Client: Which surface of the target does this antibody Fv cover? The target is an AMED_5909 family protein from Pseudonocardiaceae, possibly a single domain of it.

Target sequence: MDERRPAAVWQDVQACQTLMQVHEALARLRPPKGADAARWVTYRRRSAAAYEQIADIDRGHHHEALYWAQRERTQANEIARHGVPKPGGSGAGQS

Starting Fv: VH: EVKLLESGPGLVQPSQTLSLTCTVSGFSLTGYLVSWVRQPPGKGLEWIAAIFFDGDKYYNSALKSRLSINRDTSKSQVFLKMNSLQTEDTAIYFCTRLDPPDDTDYWGPGTMVTVSS VL: DIQMTQSPPSLSASLGDKVTITCQASQDIFGFLAWYQQKPGKAPRQLIRYADELTLGTPSRFSGSGSGRDFSFSISNVASEDIASYYCLQEAFPPTFGAGTKLEIK

Co-folded model of the target and the binder:
């Protein structure tokens, strides 16, 4: 195991130069199933900021990046208002 | 409540231009992406165009040379034009908010377009 | 553009069965995949987004999985109301649908 495993995985997102790299980095950072609303809201808002940033770096994908940013912000606001949707009476383990 | 409703000519002849209108209610066009999706009879779904909340436009690459999407945000309308119609363009045409910033997607009921001489 | 290969084109199942449909993308789509149900004569309806997140009102017997290029959709305990065609959609631009899978119940 390489002890260089970074604690700053969000730093990898800031170093991205293309929309595709942002997609890949955010997929690795996605919260596990069952994460609470606060963690999902944080993830979604940081993802939106990443897409907003890449929109000005990867200019060939400017409008697509802004679309993804809006999509993430809207999802974050929905979770903040209504919580994380829970299929089929799961209710388990959250505090 | 969110609604989308397509309107169009029904029957058109080959080589003519298709003009479709999607009238939306319950949301602002400046806040959401609206897409057009078509489905030939008995066949699968094909995404064909979208207009973004900021007015930028995307088209299916195979159809791009024949397509134009526009909107009038004050009338809550999205317009699709397709030039040089062929019989293969016969399909049900849906307008939709495919993007799930909400908990669900929204589709119009679709409008049938038949291209036949 | 990204091609989506969906299998099988049709399925026949008994009530209570588990069925599985697959989609493969021609390139990495990072989990940006949705699954749609379309009943005869109706507009499609999204059941699953982000590969594995059920939309509001989707019964828990529906599930999705996958990442990268390979995705699966399953219905456990198939019911008569599940008679429909099912489509995957990759959500990078331009979006592309899979060819669809028709589910019939015996």
């Amino acid at each position: 195991m390489d002890e260089r495993r970074p604690a700053a995985v969000w730093q990898d997102v800031q170093a991205c130069q293309t929309l595709m790299q942002v997609h890949e980095a955010l997929a690795r950072l996605r919260p596990p199933k069952g994460a609470d609303a606060a963690r999902w809201v944080t993830y979604r808002r940081r993802s939106a900021a990443a897409y907003e940033q890449i929109a000005d770096i990867d200019r060939g994908h400017h409008h697509e990046a802004l679309y993804w940013a809006q999509r993430e912000r809207t999802q974050a606001n929905e979770i903040a208002r209504h919580g994380v949707p829970k299929p089929g009476g799961s209710g388990a383990g959250q505090s | 409540e969110v609604k989308l409703l397509e309107s169009g000519p029904g029957l058109v002849q080959p080589s003519q231009t298709l003009s479709l209108t999607c009238t939306v209610s319950g949301f602002s066009l400046t806040g959401y992406l609206v897409s057009w999706v078509r489905q030939p009879p008995g066949k699968g779904l094909e995404w064909i165009a979208a207009i973004f909340f900021d007015g930028d436009k995307y088209y299916n690459s195979a159809l791009k040379s024949r397509l134009s999407i526009n909107r009038d945000t004050s009338k809550s309308q999205v317009f699709l034009k397709m030039n040089s119609l062929q019989t293969e363009d016969t399909a049900i045409y849906f307008c939709t908010r495919l993007d799930p910033p909400d908990d669900t997607d929204y589709w119009g009921p679709g409008t049938m377009v038949t291209v036949s001489s | 553009d990204i091609q989506m290969t969906q299998s099988p084109p049709s399925l026949s199942a008994s009530l209570g069965d588990k069925v599985t449909i697959t989609c493969q993308a021609s390139q990495d789509i990072f989990g940006f995949l949705a699954w749609y149900q379309q009943k005869p004569g109706k507009a499609p309806r999204q059941l699953i987004r982000y590969a594995d997140e059920l939309t509001l009102g989707t019964p828990s017997r529906f599930s999705g999985s996958g990442s990268g290029r390979d995705f699966s959709f399953s219905i456990s305990n198939v019911a008569s109301e599940d008679i429909a065609s099912y489509y995957c959609l990759q959500e990078a631009f331009p979006p592309t649908f899979g060819a669809g899978t028709k589910l019939e119940i015996k």

Consultant: A mostly helical surface. The heavy chain lies along the stretch from His63 to Thr74. The light chain shares part of it and extends to Met20, His23 and Glu24, and to a basic patch of Arg30, Lys33 and Arg44. Every structure and binding effect here is inferred by computation, not observed.

Binder residues carry H: or L: and are numbered sequentially along each chain; target residues have no prefix. Each mutant is compared with its parent, the best design up to that point.

Client: Is combining H:Gly31→Leu, H:Asp99→Met and L:Phe30→Tyr likely to hurt the interaction?

Consultant: Yes, it is predicted to hurt badly, leaving no reliable binding geometry. In the parent, H:Gly31 hydrogen-bonds to Gln70 through its backbone, H:Asp99 rests against Tyr67, and L:Phe30 covers Met20, His23 and Glu24. Added bulk or a poorly accommodated hydroxyl could interfere, but no single replacement can be blamed.

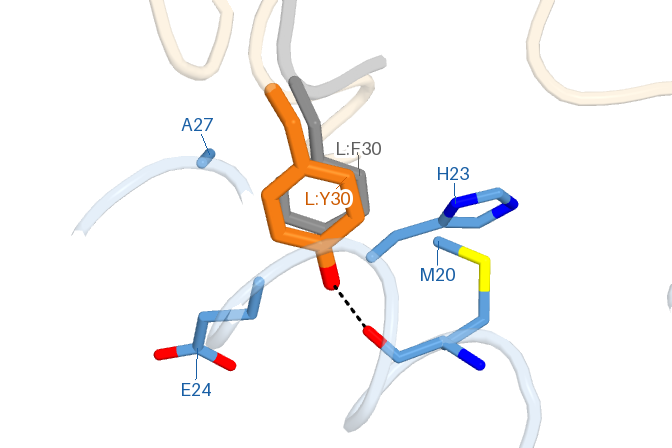
L:Phe30→Tyr beside Met20, His23, Glu24 and Ala27, with the old side chain gray, the new one orange and target residues blue. The close-ups each come from a single predicted structure, whose polar contacts are dashed; the text goes by what most predictions agree on, which may be fewer bonds.

Client: With L:Tyr50→Leu, L:Glu53→Leu and L:Phe93→Ile, does the binder become less sticky?

Consultant: Yes, far less sticky in the prediction, with no dependable placement. The parent's L:Tyr50 hydrogen-bonds to Arg71, L:Glu53 forms salt bridges with Arg30 and Arg44, and L:Phe93 lies against Glu64 and Tyr67. Aliphatic side chains offer neither charge nor hydrogen bonds, which probably suits these arginines poorly.

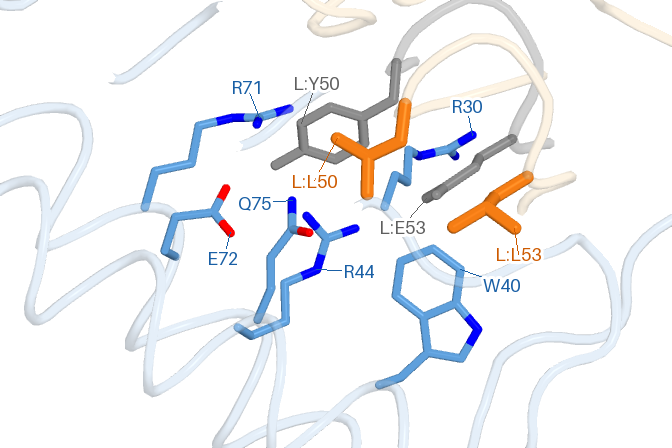
L:Tyr50→Leu and L:Glu53→Leu with Arg30, Trp40, Arg44, Arg71, Glu72 and Gln75.

Client: Characterise the binding outcome of H:Leu33→Ile, H:Phe52→Asn and L:Leu54→Pro.

Consultant: Severely impaired predicted binding, and an uncertain complex. In the parent, H:Leu33 touches Tyr67 and H:Phe52 sits against His63 and Glu64, while L:Leu54 has no consistent contact. Asparagine gives up a broad ring and proline may distort its loop, so several explanations remain open.

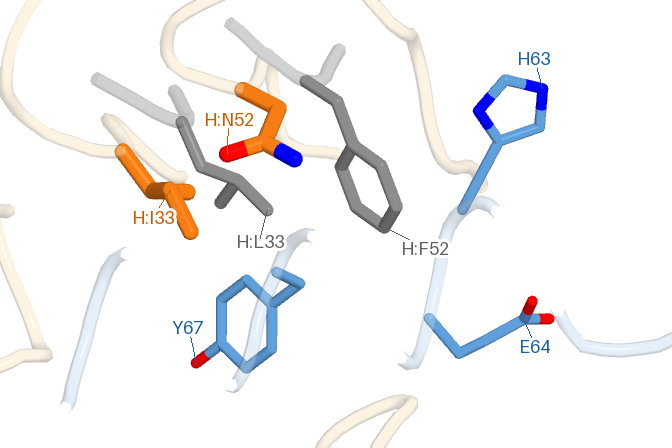
H:Phe52→Asn and H:Leu33→Ile near His63, Glu64 and Tyr67.

Client: Verdict on H:Asp54→Arg, L:Phe30→Ala and L:Tyr50→Gln?

Consultant: Strongly detrimental, as modelled; no convincing arrangement emerges. Arginine reverses the charge of a residue that hydrogen-bonds to His63. The other replacements remove the rings facing Met20, His23 and Glu24 on one side and Arg30 and Arg71 on the other. Any of these losses could matter.

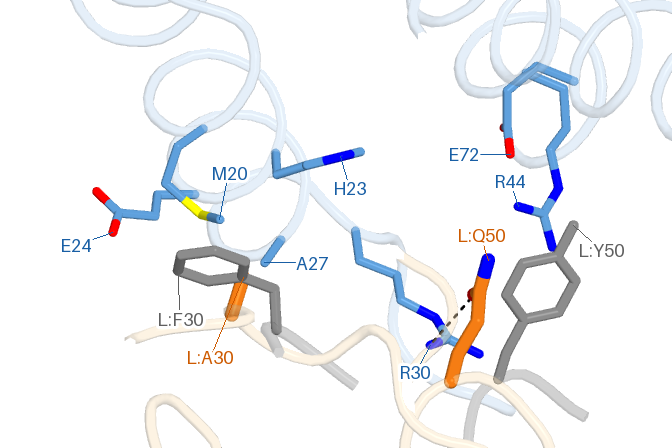
L:Phe30→Ala and L:Tyr50→Gln with Met20, His23, Glu24, Ala27, Arg30, Arg44 and Glu72.

Client: Are H:Leu33→Gln, H:Asp54→Tyr and L:Tyr50→Phe likely to weaken the interaction?

Consultant: Yes, a large loss is expected, and the docking becomes unreliable. Glutamine puts a polar group where leucine meets Tyr67, tyrosine displaces the carboxylate beside His63, and phenylalanine lacks the hydroxyl available to Arg71. Their separate costs are unknown.

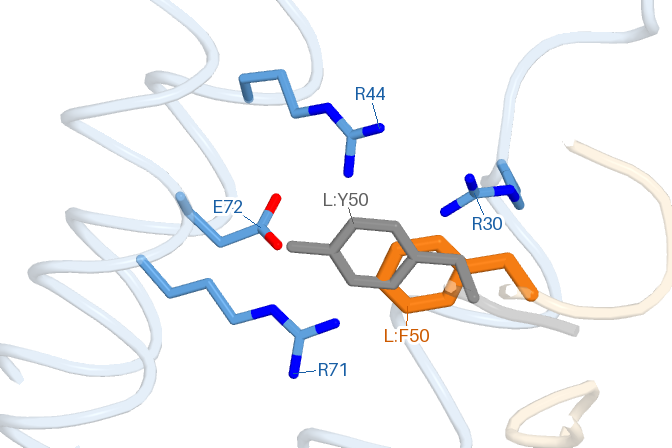
L:Tyr50→Phe among Arg30, Arg44, Arg71 and Glu72.

Client: Does H:Phe52→Leu alone make the binder less sticky?

Consultant: Yes, much less by prediction, with no trustworthy bound position. This isolates the CDR-H2 ring lying against His63 and Glu64. Leucine is hydrophobic too, so the site apparently needs phenylalanine's size or flat shape. Losing that ring might also account for the earlier mutant with asparagine here.

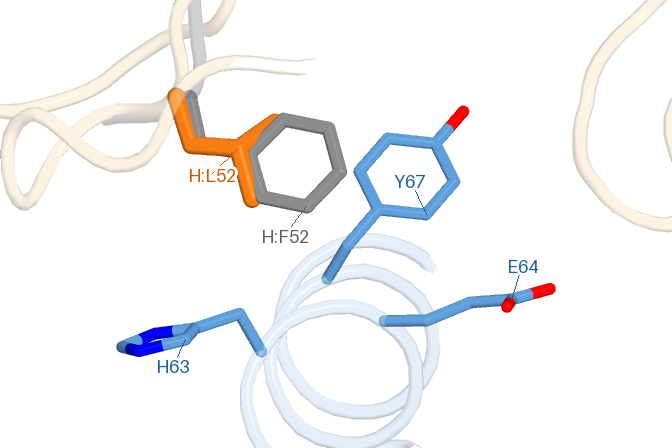
H:Phe52→Leu laid onto the parent's pose, beside His63, Glu64 and Tyr67.

Client: How would you characterise H:Asp56→Leu, H:Pro100→Ala and H:Asp103→Ser?

Consultant: Impaired binding is predicted, and the binder shifts on the target. H:Leu56 still meets His63, but H:Ala100 loses proline's contact with Arg71, and H:Ser103 gives up a glancing touch on Pro85. L:Leu56 picks up Gly91, while L:Phe93 loses its backbone hydrogen bond to Glu64. Proline may help by stiffening CDR-H3, though this mutant cannot establish that.

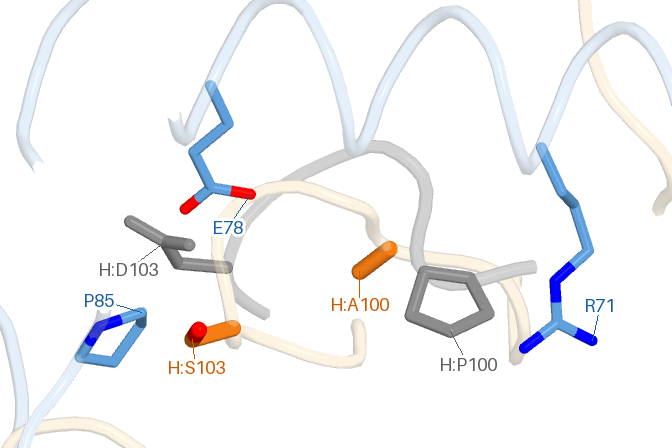
H:Asp103→Ser and H:Pro100→Ala with Arg71, Glu78 and Pro85.

Client: Verdict on H:Phe52→Lys, H:Asp99→Tyr and L:Phe30→Leu?

Consultant: Heavily detrimental in the prediction, which cannot place the binder with confidence. The rings against His63 and Met20 both disappear, and a bulky residue arrives beside Tyr67. Lysine could in principle pair with Glu64, but the earlier leucine result suggests that losing H:Phe52 may be damaging enough.

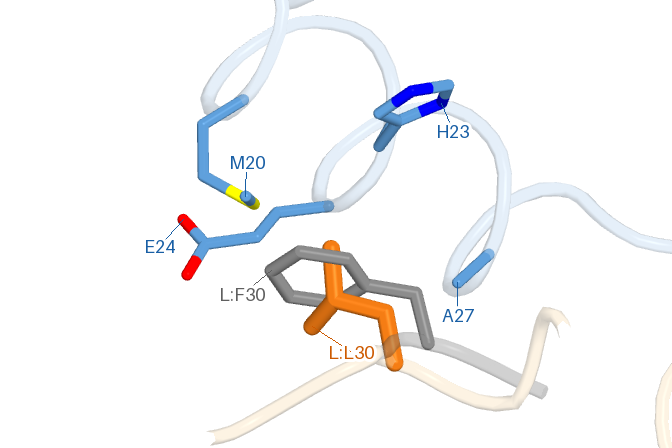
L:Phe30→Leu facing Met20, His23, Glu24 and Ala27.

Client: Is L:Ala92→Leu likely to hurt the interaction?

Consultant: No, it is predicted to help greatly, and this mutant becomes the parent. Alanine in CDR-L3 only grazes Glu64 and Trp68, whereas leucine reaches His23, plausibly filling spare room with nonpolar surface. H:Phe53 also gains Tyr67. The improvement comes despite losing L:Asp52's contact with Lys33 and L:Phe93's backbone hydrogen bond to Glu64, so neither seems essential.

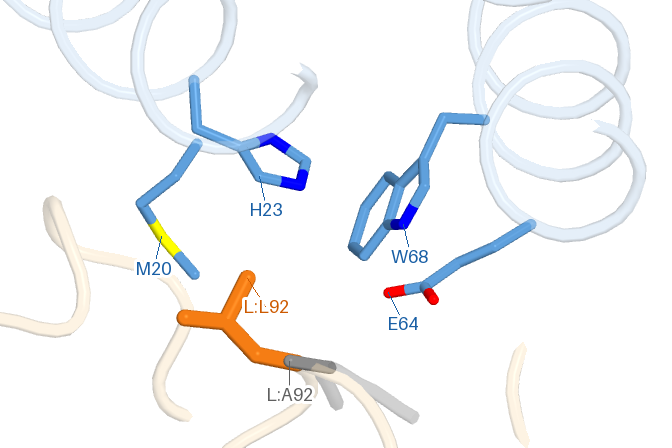
L:Ala92→Leu amid Met20, His23, Glu64 and Trp68.

Client: With H:Asp103→Asn, does the binder become less sticky?

Consultant: No, about equally sticky as computed, so the parent stays. Neither side chain holds a lasting contact with the target, which may be why removing the charge matters little. L:Leu92 additionally touches Met20, without evident benefit.

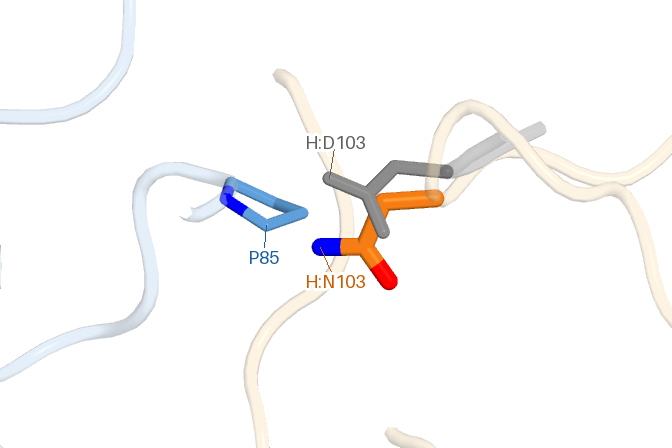
H:Asp103→Asn near Pro85.

Client: Characterise the outcome of L:Gly31→Phe.

Consultant: Essentially unchanged predicted binding, so it is not kept. Glycine makes no regular contact, while the new CDR-L1 ring lies against Ala27 and Arg30. Arg30 also gains a backbone hydrogen bond with L:Tyr50 and a salt bridge with L:Asp52. The contacts do not explain why this brings no gain.

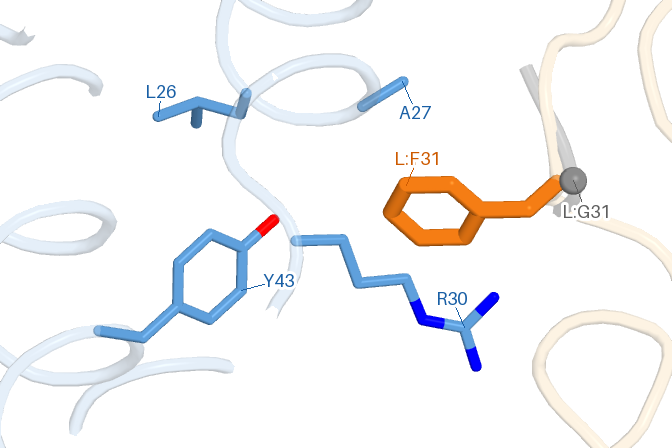
L:Gly31→Phe with Leu26, Ala27, Arg30 and Tyr43.

Client: Your verdict on H:Asp99→Arg, L:Glu91→Asp and L:Phe93→Gly?

Consultant: Very detrimental by prediction, with the complex left unresolved. In this parent, H:Asp99 hydrogen-bonds to Tyr67, L:Glu91 pairs with Arg71, and L:Phe93 covers Glu64 and Tyr67. The shorter acid may not reach Arg71, the new arginine may repel it, and glycine removes the ring entirely.

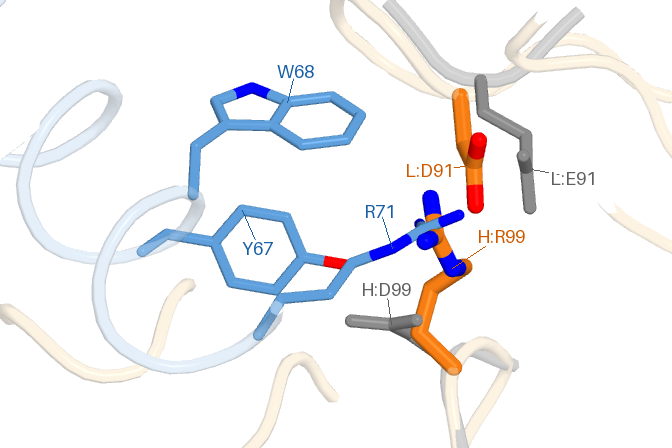
H:Asp99→Arg and L:Glu91→Asp laid onto the parent's pose, with Tyr67, Trp68 and Arg71.

Client: Would L:Phe30→Arg, L:Leu54→Met and L:Glu91→Gln hurt the interaction?

Consultant: Yes, they are expected to hurt severely, and no credible fit remains. A flexible cation replaces the ring over Met20, His23 and Glu24, methionine replaces a leucine now touching Pro87, and glutamine cannot keep the salt bridge to Arg71. The lost ring and charge are plausible causes, though neither is isolated.

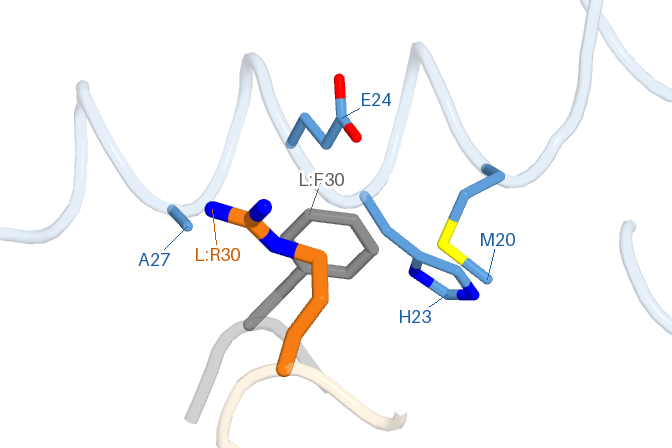
L:Phe30→Arg beside Met20, His23, Glu24 and Ala27.

Client: With L:Gly31→Phe, L:Phe32→Asn and L:Tyr50→Trp together, is the binder less sticky?

Consultant: No, it is predicted to be stickier, and all three replacements pass into the new parent. L:Phe31 again meets Ala27 and Arg30. L:Asn32 keeps Trp68 but releases His23. L:Trp50 trades tyrosine's hydrogen bond to Arg71 for packing across Arg44, Arg71 and Gln75, with a backbone hydrogen bond to Arg30. H:Asp56 also gains a hydrogen bond to His63.

A broad indole suits arginine's flat, charged end, and the smaller L:Asn32 may make room for it. Since L:Phe31 alone is neutral, the gain probably needs at least one of its companions.

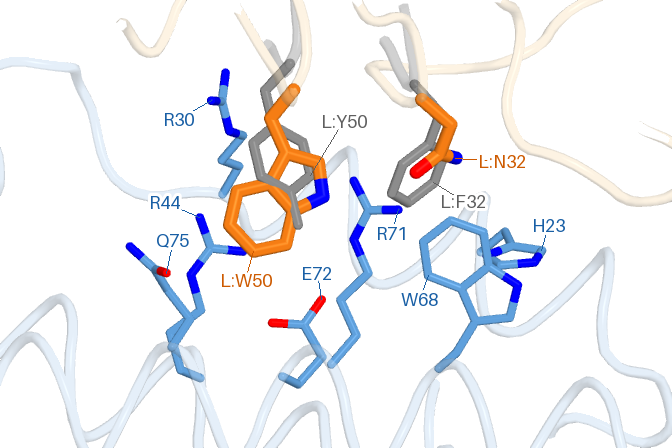
L:Tyr50→Trp and L:Phe32→Asn with His23, Arg30, Arg44, Trp68, Arg71, Glu72 and Gln75.

Client: Characterise binding with H:Phe52→Tyr, H:Asp99→Tyr and L:Phe31→Leu.

Consultant: Greatly impaired, according to the prediction. H:Tyr52 retains Tyr67 but loses His63 and Glu64; nearby, H:Phe53 loses Leu66 and H:Asp56 its hydrogen bond to His63. L:Leu31 keeps the same partners, and H:Tyr99 turns a marginal touch on Tyr67 into packing and a backbone hydrogen bond. The losses cluster in CDR-H2, suggesting, without proving, that the added hydroxyl there fits poorly.

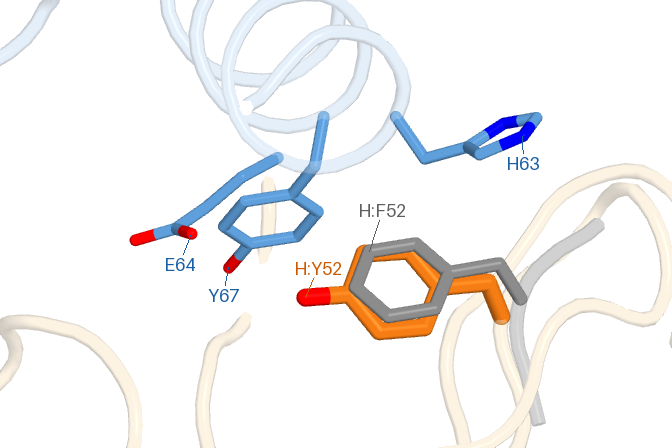
H:Phe52→Tyr next to His63, Glu64 and Tyr67.

Client: Verdict on H:Gly31→Ser, H:Tyr58→Arg and H:Asp99→Met?

Consultant: Beneficial, as computed, and all are kept. H:Ser31 preserves the backbone hydrogen bond to Gln70. H:Arg58 converts simple packing against Glu64 into a salt bridge. H:Met99 settles against Tyr67, which aspartate only brushes, and adds a backbone hydrogen bond, although H:Leu33 and H:Phe53 lose that tyrosine.

Charge pairing and nonpolar packing are both plausible contributors. H:Met99 also appears in the unsuccessful first mutant, so its value may depend on its surroundings.

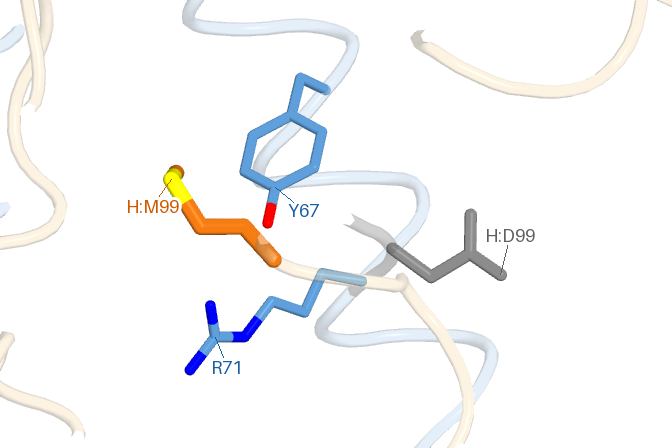
H:Asp99→Met with Tyr67 and Arg71.

Client: Which design comes out best overall?

Consultant: That last mutant, predicted to bind far better than the start, with a confidently modelled interface. It carries H:Gly31→Ser, H:Tyr58→Arg, H:Asp99→Met, L:Gly31→Phe, L:Phe32→Asn, L:Tyr50→Trp and L:Ala92→Leu.

Final Fv: VH: EVKLLESGPGLVQPSQTLSLTCTVSGFSLTSYLVSWVRQPPGKGLEWIAAIFFDGDKRYNSALKSRLSINRDTSKSQVFLKMNSLQTEDTAIYFCTRLMPPDDTDYWGPGTMVTVSS VL: DIQMTQSPPSLSASLGDKVTITCQASQDIFFNLAWYQQKPGKAPRQLIRWADELTLGTPSRFSGSGSGRDFSFSISNVASEDIASYYCLQELFPPTFGAGTKLEIK

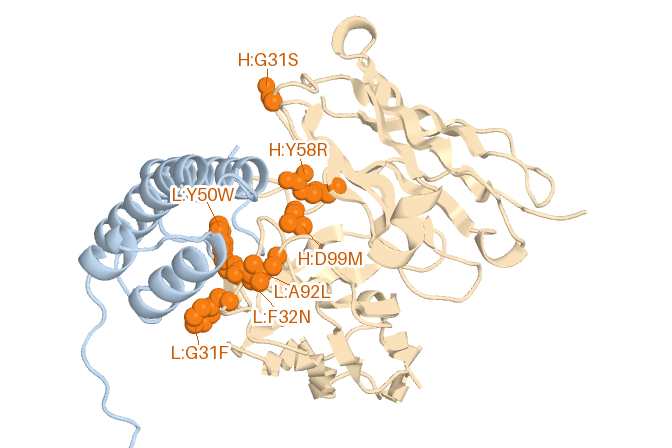
The whole final complex, with the target pale blue, the binder pale orange and side chains that differ from the start as orange spheres.

Client: What does this target want from a binder?

Consultant: The predictions favor nonpolar packing on its helices, flanked by complementary charges. The clearest evidence, from single replacements, supports phenylalanine at H:52 against His63 and Glu64, and leucine at L:92 against Met20 and His23.

With less direct support, they favor rings at L:30 over Met20 and Glu24 and at L:93 beside Tyr67, methionine at H:99, and tryptophan at L:50 among the arginines, accompanied by L:Phe31 and L:Asn32. Acids at L:52, L:53 and L:91 match Arg30, Lys33, Arg44 and Arg71. Aspartates at H:54 and H:56 hydrogen-bond to His63, and arginine at H:58 matches Glu64.

They argue against replacing H:Phe52 and, more tentatively, against disturbing L:Phe30 or H:Pro100, or shortening or neutralising the acids facing arginines. Extra contacts alone, as L:Phe31 shows, need not improve predicted binding.